# Fitting a helical minibinder to a MutT enzyme

How does a small protein grip a surface that mixes clustered charges with greasy patches? On this target, glutamates sit beside arginine and lysine, with prolines and aromatic rings nearby. A binder has to pay for the water it strips from those charges while also fitting the nonpolar surfaces.

The target is the 8-oxo-dGTP pyrophosphatase MutT, a NUDIX enzyme from Nocardioides. Structures and changes in binding here are all predictions, and none has been measured.

Target sequence: MTVAFALVPASYVYLLREGGTGTEVLLQQRGPVPYMPGHWAAAAAGHVEPGETAYDAARREALEELGITDVALDFAFTMQRSQFGPAIEERVDWFFTARSWLGEPRVVEPEKAARLGWYALDALPEPMVPHEAYALAHLGSGVGYLTFGWGAPPHGGGPGRSIGAGSTARPQGGNP

Starting binder, 64 residues: MMTVGELEALMRGAKQMDGQELNELHNAVNPALAVYRKAGEDKEAERKLERMRDRLRKLLRDFM

Predicted starting complex, target first:
Amino acid sequence: MTVAFALVPASYVYLLREGGTGTEVLLQQRGPVPYMPGHWAAAAAGHVEPGETAYDAARREALEELGITDVALDFAFTMQRSQFGPAIEERVDWFFTARSWLGEPRVVEPEKAARLGWYALDALPEPMVPHEAYALAHLGSGVGYLTFGWGAPPHGGGPGRSIGAGSTARPQGGNP
Amino acid sequence: MMTVGELEALMRGAKQMDGQELNELHNAVNPALAVYRKAGEDKEAERKLERMRDRLRKLLRDFM
Repeated sequence: MTVAFALVPASYVYLLREGGTGTEVLLQQRGPVPYMPGHWAAAAAGHVEPGETAYDAARREALEELGITDVALDFAFTMQRSQFGPAIEERVDWFFTARSWLGEPRVVEPEKAARLGWYALDALPEPMVPHEAYALAHLGSGVGYLTFGWGAPPHGGGPGRSIGAGSTARPQGGNP
Repeated sequence: MMTVGELEALMRGAKQMDGQELNELHNAVNPALAVYRKAGEDKEAERKLERMRDRLRKLLRDFM
């Protein structure tokens, strides 16, 4: 296979609400699927298709997976995930939050997701999908760009290797 | 570019594919759909390709 290098784009939506003990996020527990079965993940996420922006894909996935509309998206950051293998793992992920929408979030495809739950950001359920646990830990931090899976992020967007690599667009919410 | 018939044949095995295979098929379907949309001459083929794309996207959720 001689395919030019490409990144696989995806959008992730974290629905947020204010609970009695702080901000909560809506998560889904993944069902008996090949990737990370039983792990908790964003309630809506999926690939960006040709002809869509990442915002368009986020809204589409919220409708398809949760049955909600008019989702008021705020952009949080991108995450580039490296790997050394299959092209599906060379990814750019756009992360969004939303605090308002129409409709009640529900599992539209129960064969793929076991359940939904609201969790405090400081008390996430276990096990979390690892790159999403990392993303949730950075909500509100002001960073625009993260990496995951090619070197331990103890350099944290830090010295040397990540500085020159597009360390930092800081767009905090490109409402379309 | 693969034909609609060749893509339909591959789609019959899509549930048994891993994430990389699904991604490759998705990357084959999307350019074909773009060509048929631009031409505008075969609405049935266009609808088949849209259904393939949508199914592949849903299957790929199992790998992300």

Mutations are always in the binder. Each trial modifies the reference, the best design so far, and is compared with it.

## Helix 3 and the glutamate cluster

Trial 1. What does R57→Q + K58→R + L60→F + R61→K do?

Result: Predicted affinity decreases sharply, and no reliable pose emerges. In the reference, binder R57 forms salt bridges with target E49, E61 and E64, and binder R61 with target E61, E64, E65 and E109. Neutral glutamine cannot replace that charge pairing, though any of the mutations could contribute.

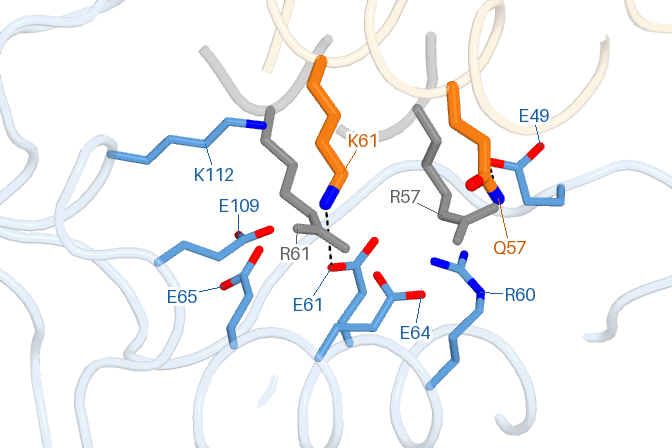
R61→K and R57→Q near target E49, E61, E64 and E65, with old side chains gray, new ones orange and target residues blue. In every panel, a dashed line is a polar contact in that particular model; a bond that most other predictions lack is treated as absent in the text.

Trial 2. How does R61→K + D62→Y fare?

Result: The calculation disfavors it. Lysine keeps the glutamate salt bridges, and tyrosine keeps the backbone hydrogen bonds to target R30 and Y35. However, the salt bridge from binder D62 to target K112 disappears, as does binder K58's backbone hydrogen bond there, which may explain the decline.

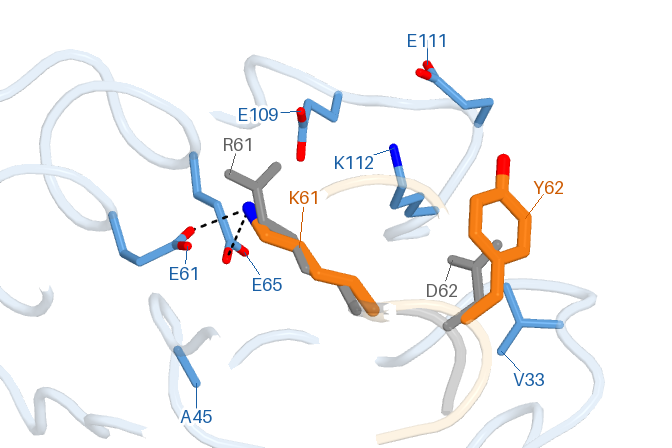
R61→K and D62→Y beside target V33, E65, E109 and K112.

Trial 3. What about N30→L + R57→Q + R61→K + F63→R?

Result: Binding is predicted to be badly impaired, with no dependable placement. Leucine cannot make binder N30's hydrogen bond to target E49, position 57 loses its charge, and a charged group replaces the ring against target P34. These effects cannot be separated.

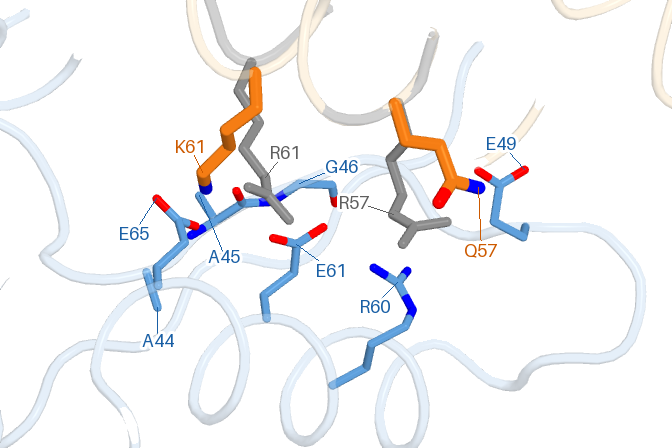
R61→K and R57→Q overlaid on the reference pose, near target E49, E61 and E65.

Trial 4. Does E24→K + R53→K + R57→F + D62→E help?

Result: It is strongly disfavored by the calculation, and the pose is uncertain. Positions 53 and 62 keep their charges, and binder E24 has no steady contact to lose. Phenylalanine among the target's glutamates is therefore the likeliest problem.

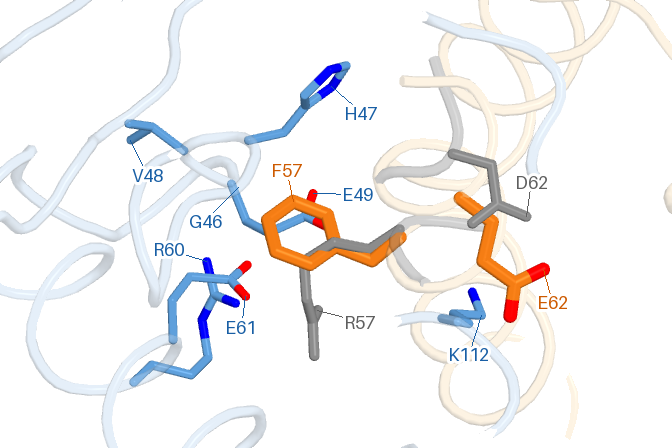
R57→F and D62→E overlaid on the reference pose, near target E49, E61 and K112.

## The binder's tail and its neighbors

Trial 5. What happens with M64→F alone?

Result: Predicted affinity decreases. The binder's terminal methionine rests against target Y12, A45 and G46. Phenylalanine keeps G46, reaches target H47 and R91 and adds a backbone hydrogen bond to target R30, but leaves Y12 and A45. A flexible chain may fit this pocket better than a rigid ring.

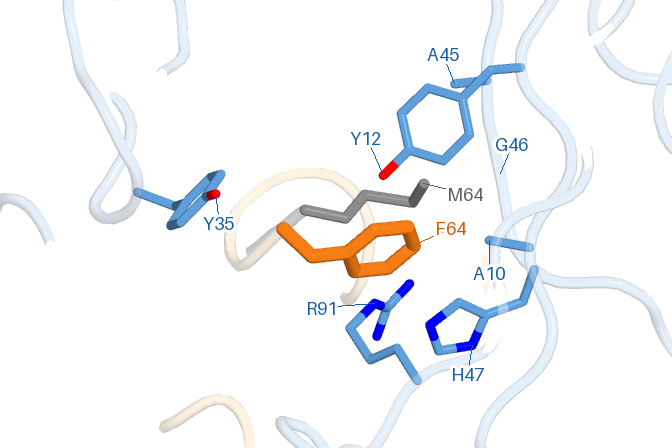
M64→F among target Y12, A45, G46, H47 and R91.

Trial 6. And R57→F + F63→L?

Result: The pair is expected to reduce affinity greatly and yields no trustworthy pose. Phenylalanine cannot form binder R57's salt bridges, while leucine offers target P34 no aromatic face. Either loss could matter.

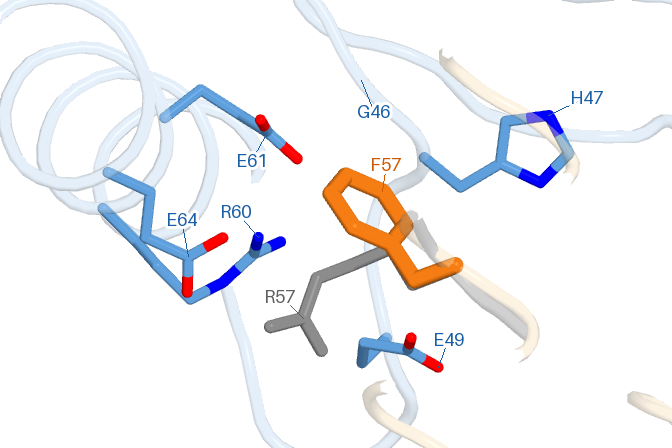
R57→F overlaid on the reference pose, near target E49, E61 and E64.

## Helix 2 and the target's loops

Trial 7. What does N23→I do beside target I88?

Result: It is predicted to impair binding. Isoleucine keeps the I88 contact and adds target H47, but binder N30 loses its hydrogen bond to target E49, and binder R57 its salt bridge to target E61. The branched side chain may shift how the binder sits.

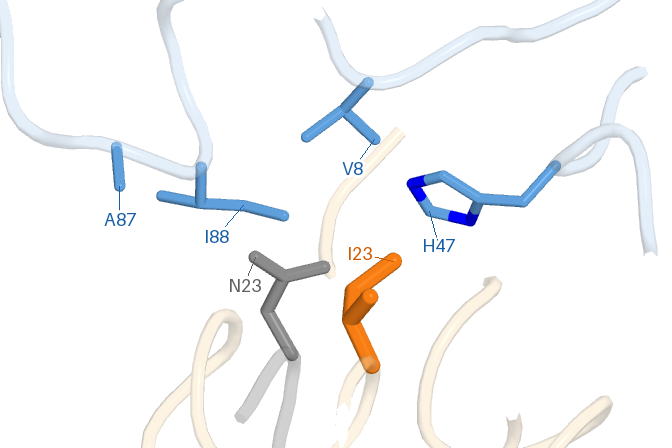
N23→I near target H47, A87 and I88.

Trial 8. How does H26→K + F63→W compare?

Result: Predicted affinity increases, and this becomes the reference. Lysine hydrogen-bonds to target H47, where the histidine bonded to target E49. Tryptophan's broader ring covers target Y35 as well as P34. Either mutation may supply the gain. The N30 and R57 bonds lost in trial 7 vanish here too, so their loss alone cannot explain that outcome.

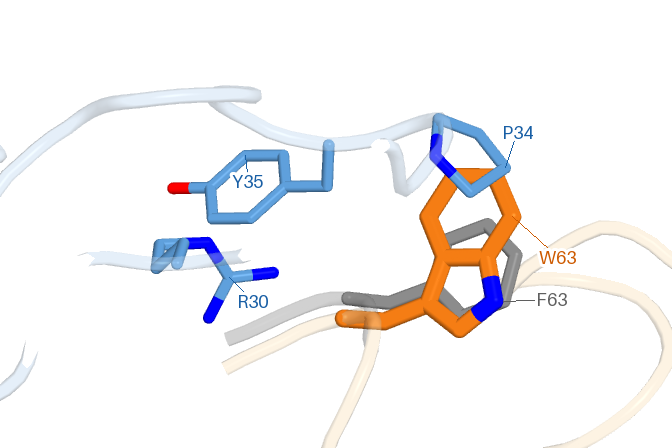
F63→W beside target R30, P34 and Y35.

Trial 9. What follows from Q20→Y + K26→Y + N30→Q + M64→R?

Result: The calculation heavily disfavors the set, and the binder finds no clear position. Binder K26 loses its charge, and arginine brings one into methionine's largely nonpolar pocket, near target R91. Both are plausible costs.

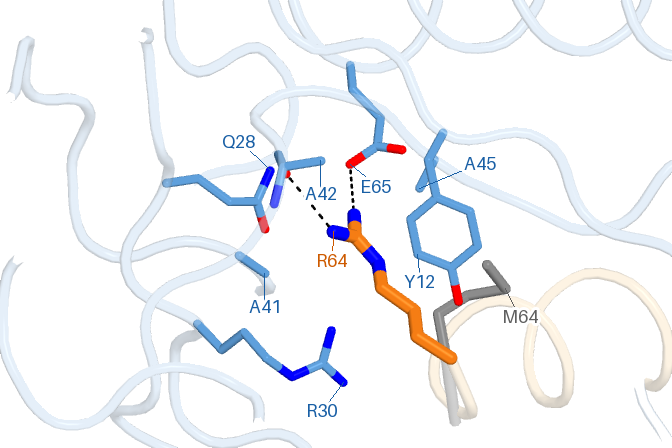
M64→R near target Y12, R30, A45 and E65.

## Across both contact helices

Trial 10. What is the effect of K26→N + R57→L + L60→A + D62→G?

Result: Predicted affinity falls steeply, leaving no credible pose. Binder K26 and R57 lose their charges, alanine shortens the side chain touching target H47, and glycine may loosen helix 3.

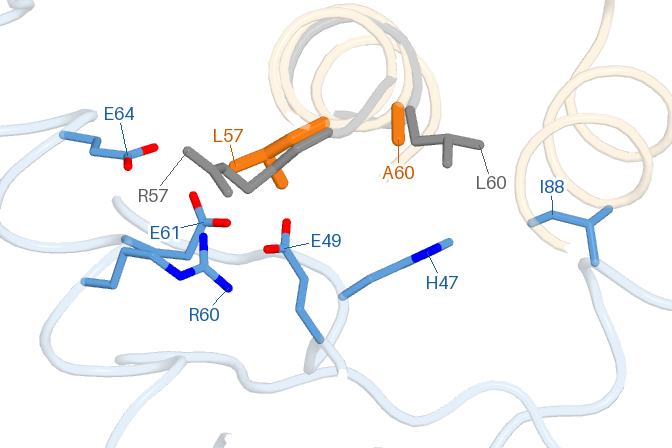
R57→L and L60→A overlaid on the reference pose, near target H47, E49 and E64.

Trial 11. Where does N30→K + R53→N + R61→Y + W63→E lead?

Result: A large loss of affinity is expected, and the docking is unresolved. Tyrosine cannot reproduce binder R61's salt bridges, and glutamate seems a poor substitute for the ring against target P34 and Y35. Neither is tested alone.

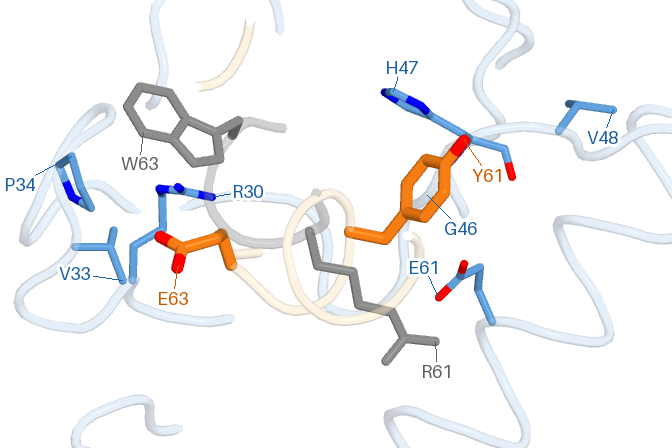
R61→Y and W63→E overlaid on the reference pose, near target R30, P34 and E61.

Trial 12. What about Q20→M + K26→L?

Result: This pair is predicted to impair binding severely, with no settled pose. Binder Q20 only grazes target P86, A87 and I88, whereas binder K26 donates a hydrogen bond to target H47 that leucine cannot make. That points tentatively to position 26.

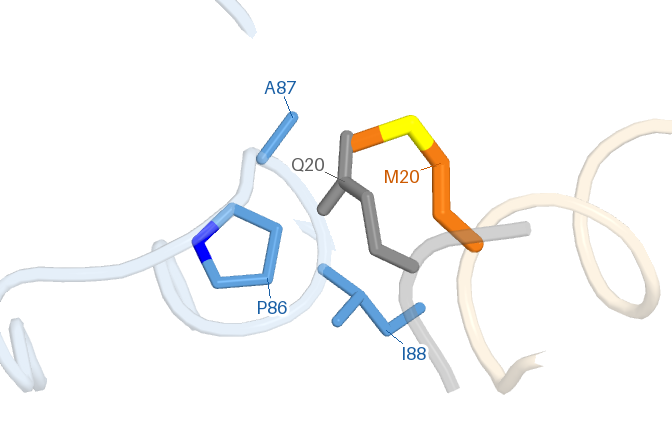
Q20→M beside target P86, A87 and I88.

Trial 13. How does N30→D + R61→I + D62→Y + W63→F perform?

Result: It is strongly disfavored by the calculation, which cannot place it reliably. Isoleucine removes a positive charge from the glutamate cluster, and aspartate adds a negative one near target E49. Both would plausibly weaken attraction to this acidic surface.

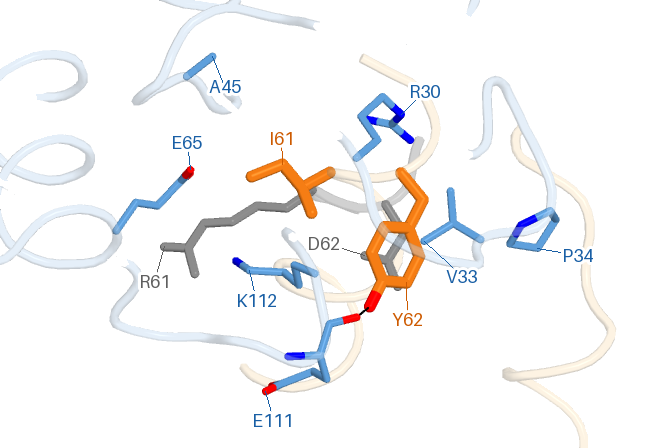
R61→I and D62→Y near target R30, V33, E65 and K112.

Trial 14. What does R57→M do by itself?

Result: Predicted affinity drops a long way. Methionine still touches target E49, but the salt bridges to target E49 and E64 are gone, along with binder K26's hydrogen bond to target H47. This single mutation suggests that a long side chain is not enough without the charge, consistent with every earlier replacement of R57.

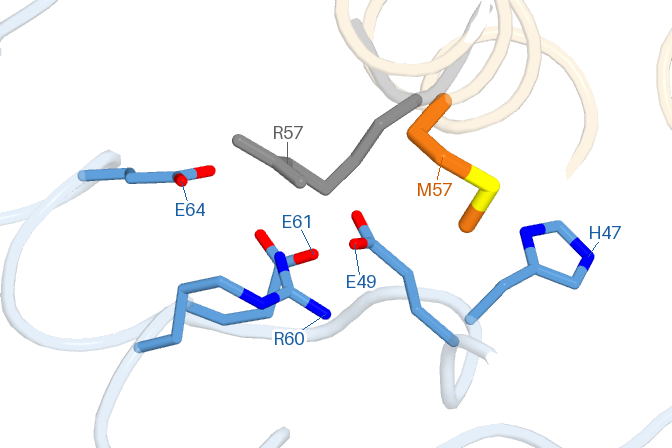
R57→M among target H47, E49, R60, E61 and E64.

## The rim and the scaffold

Trial 15. What comes of G19→A + Q20→N + A32→V + R53→N?

Result: The set is expected to enhance affinity and is carried forward. Binder A19 and N20 settle against target I88 and P86, turning glancing contacts into packing. Binder N53 hydrogen-bonds to target E49, where arginine simply packed. Binder K26 switches from target H47 to a salt bridge with E49, while binder R57 trades E49 for target E61. Binder V32 makes no steady contact, and no single mutation can take the credit.

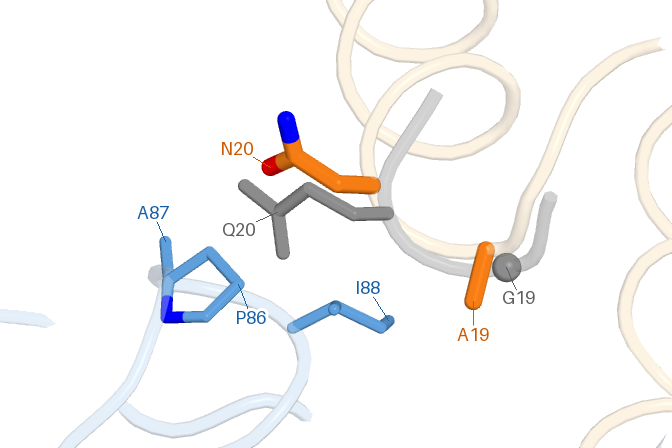
Q20→N and G19→A beside target P86, A87 and I88.

Trial 16. Does L7→V, in helix 1, matter?

Result: The calculation favors it, making this the new reference. Neither side chain has a steady target contact. Binder N30 regains target P50 and binder R61 now touches target G46, perhaps through a small repacking of the helices, but the contacts offer no direct explanation.

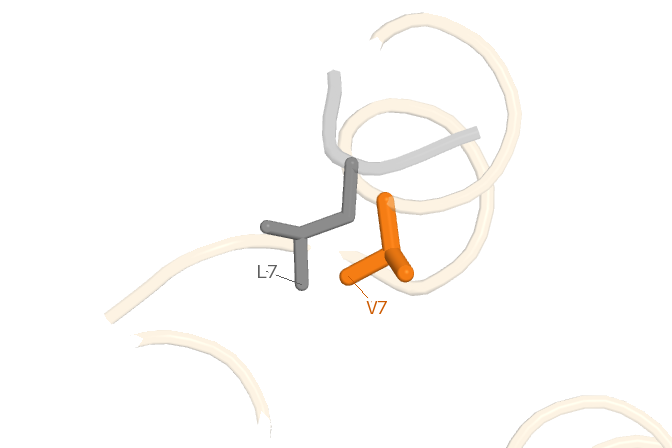
L7→V, with no target residue close enough to be drawn.

## The end of helix 3

Trial 17. What does N20→Q + N23→L + D62→M + W63→F change?

Result: Predicted affinity decreases greatly. Methionine loses binder D62's salt bridge to target K112, backbone hydrogen bond to target Y35 and contact with target P34, which phenylalanine still touches. Glutamine only brushes target P86, while leucine adds target V8 and A87. The added nonpolar contact apparently cannot offset the losses.

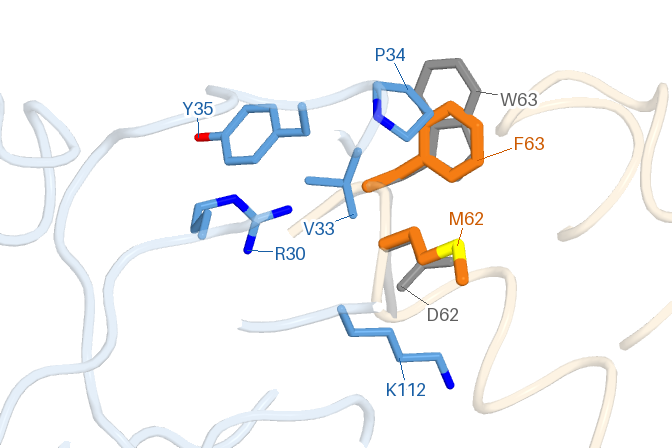
D62→M and W63→F near target R30, V33, P34, Y35 and K112.

Trial 18. And N53→R + R61→F?

Result: The pair is predicted to impair binding greatly, and no convincing pose remains. Position 53 returns to an arginine that earlier references tolerate. Suspicion therefore falls on phenylalanine, which cannot form binder R61's salt bridges to target E61, E64 and E109.

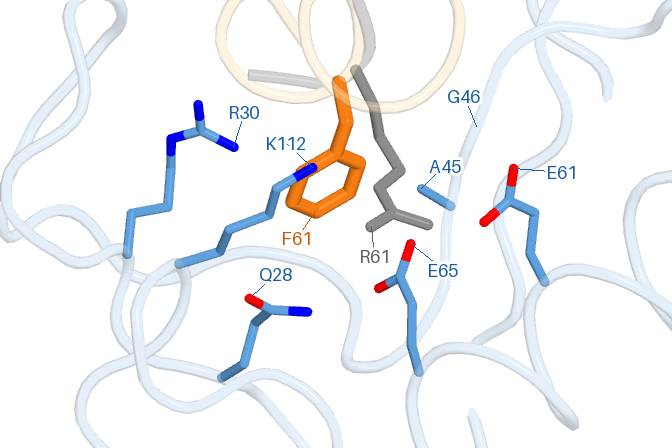
R61→F near target R30, G46, E61, E65 and K112.

## What this target wants

The best design comes from trial 16 and carries L7→V + G19→A + Q20→N + H26→K + A32→V + R53→N + F63→W. Its modelled interface is confident, and its predicted binding is far better than the starting binder's.

Final sequence: MMTVGEVEALMRGAKQMDANELNELKNAVNPVLAVYRKAGEDKEAERKLERMNDRLRKLLRDWM

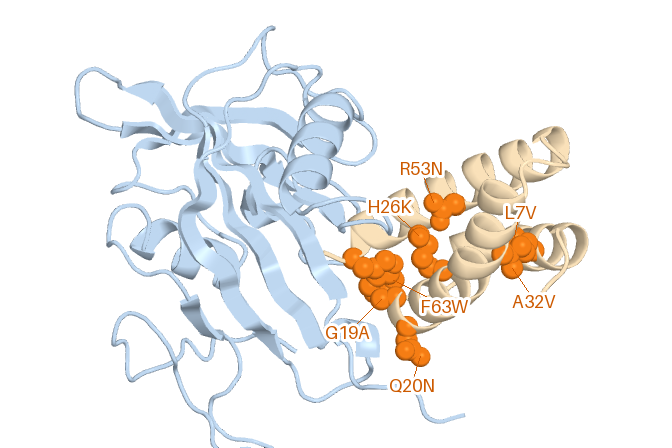
The final complex, with the target pale blue, the binder pale orange and side chains that differ from the start as orange spheres.

The predictions favor positive charge facing the target's glutamate cluster, supplied by binder R57 and R61. The evidence is clearest at 57, since 61 is only ever changed in combination. They also favor aspartate at binder position 62, paired with target K112, and polar partners for target E49, here binder K26 and N53.

Around those charges, the favored design puts tryptophan at 63 against target P34 and flexible methionine at 64 against target A10, Y12 and A45. Compact binder residues A19, N20 and N23 meet target P86 and I88.

The changes to avoid, by these predictions, are neutral side chains at 57 or 61, loss of the acid at 62, and hydrophobic replacements at 23 or 26. At 64, neither phenylalanine nor the set containing arginine is favored. Extra nonpolar contact does not appear to make up for lost charge pairing on this target.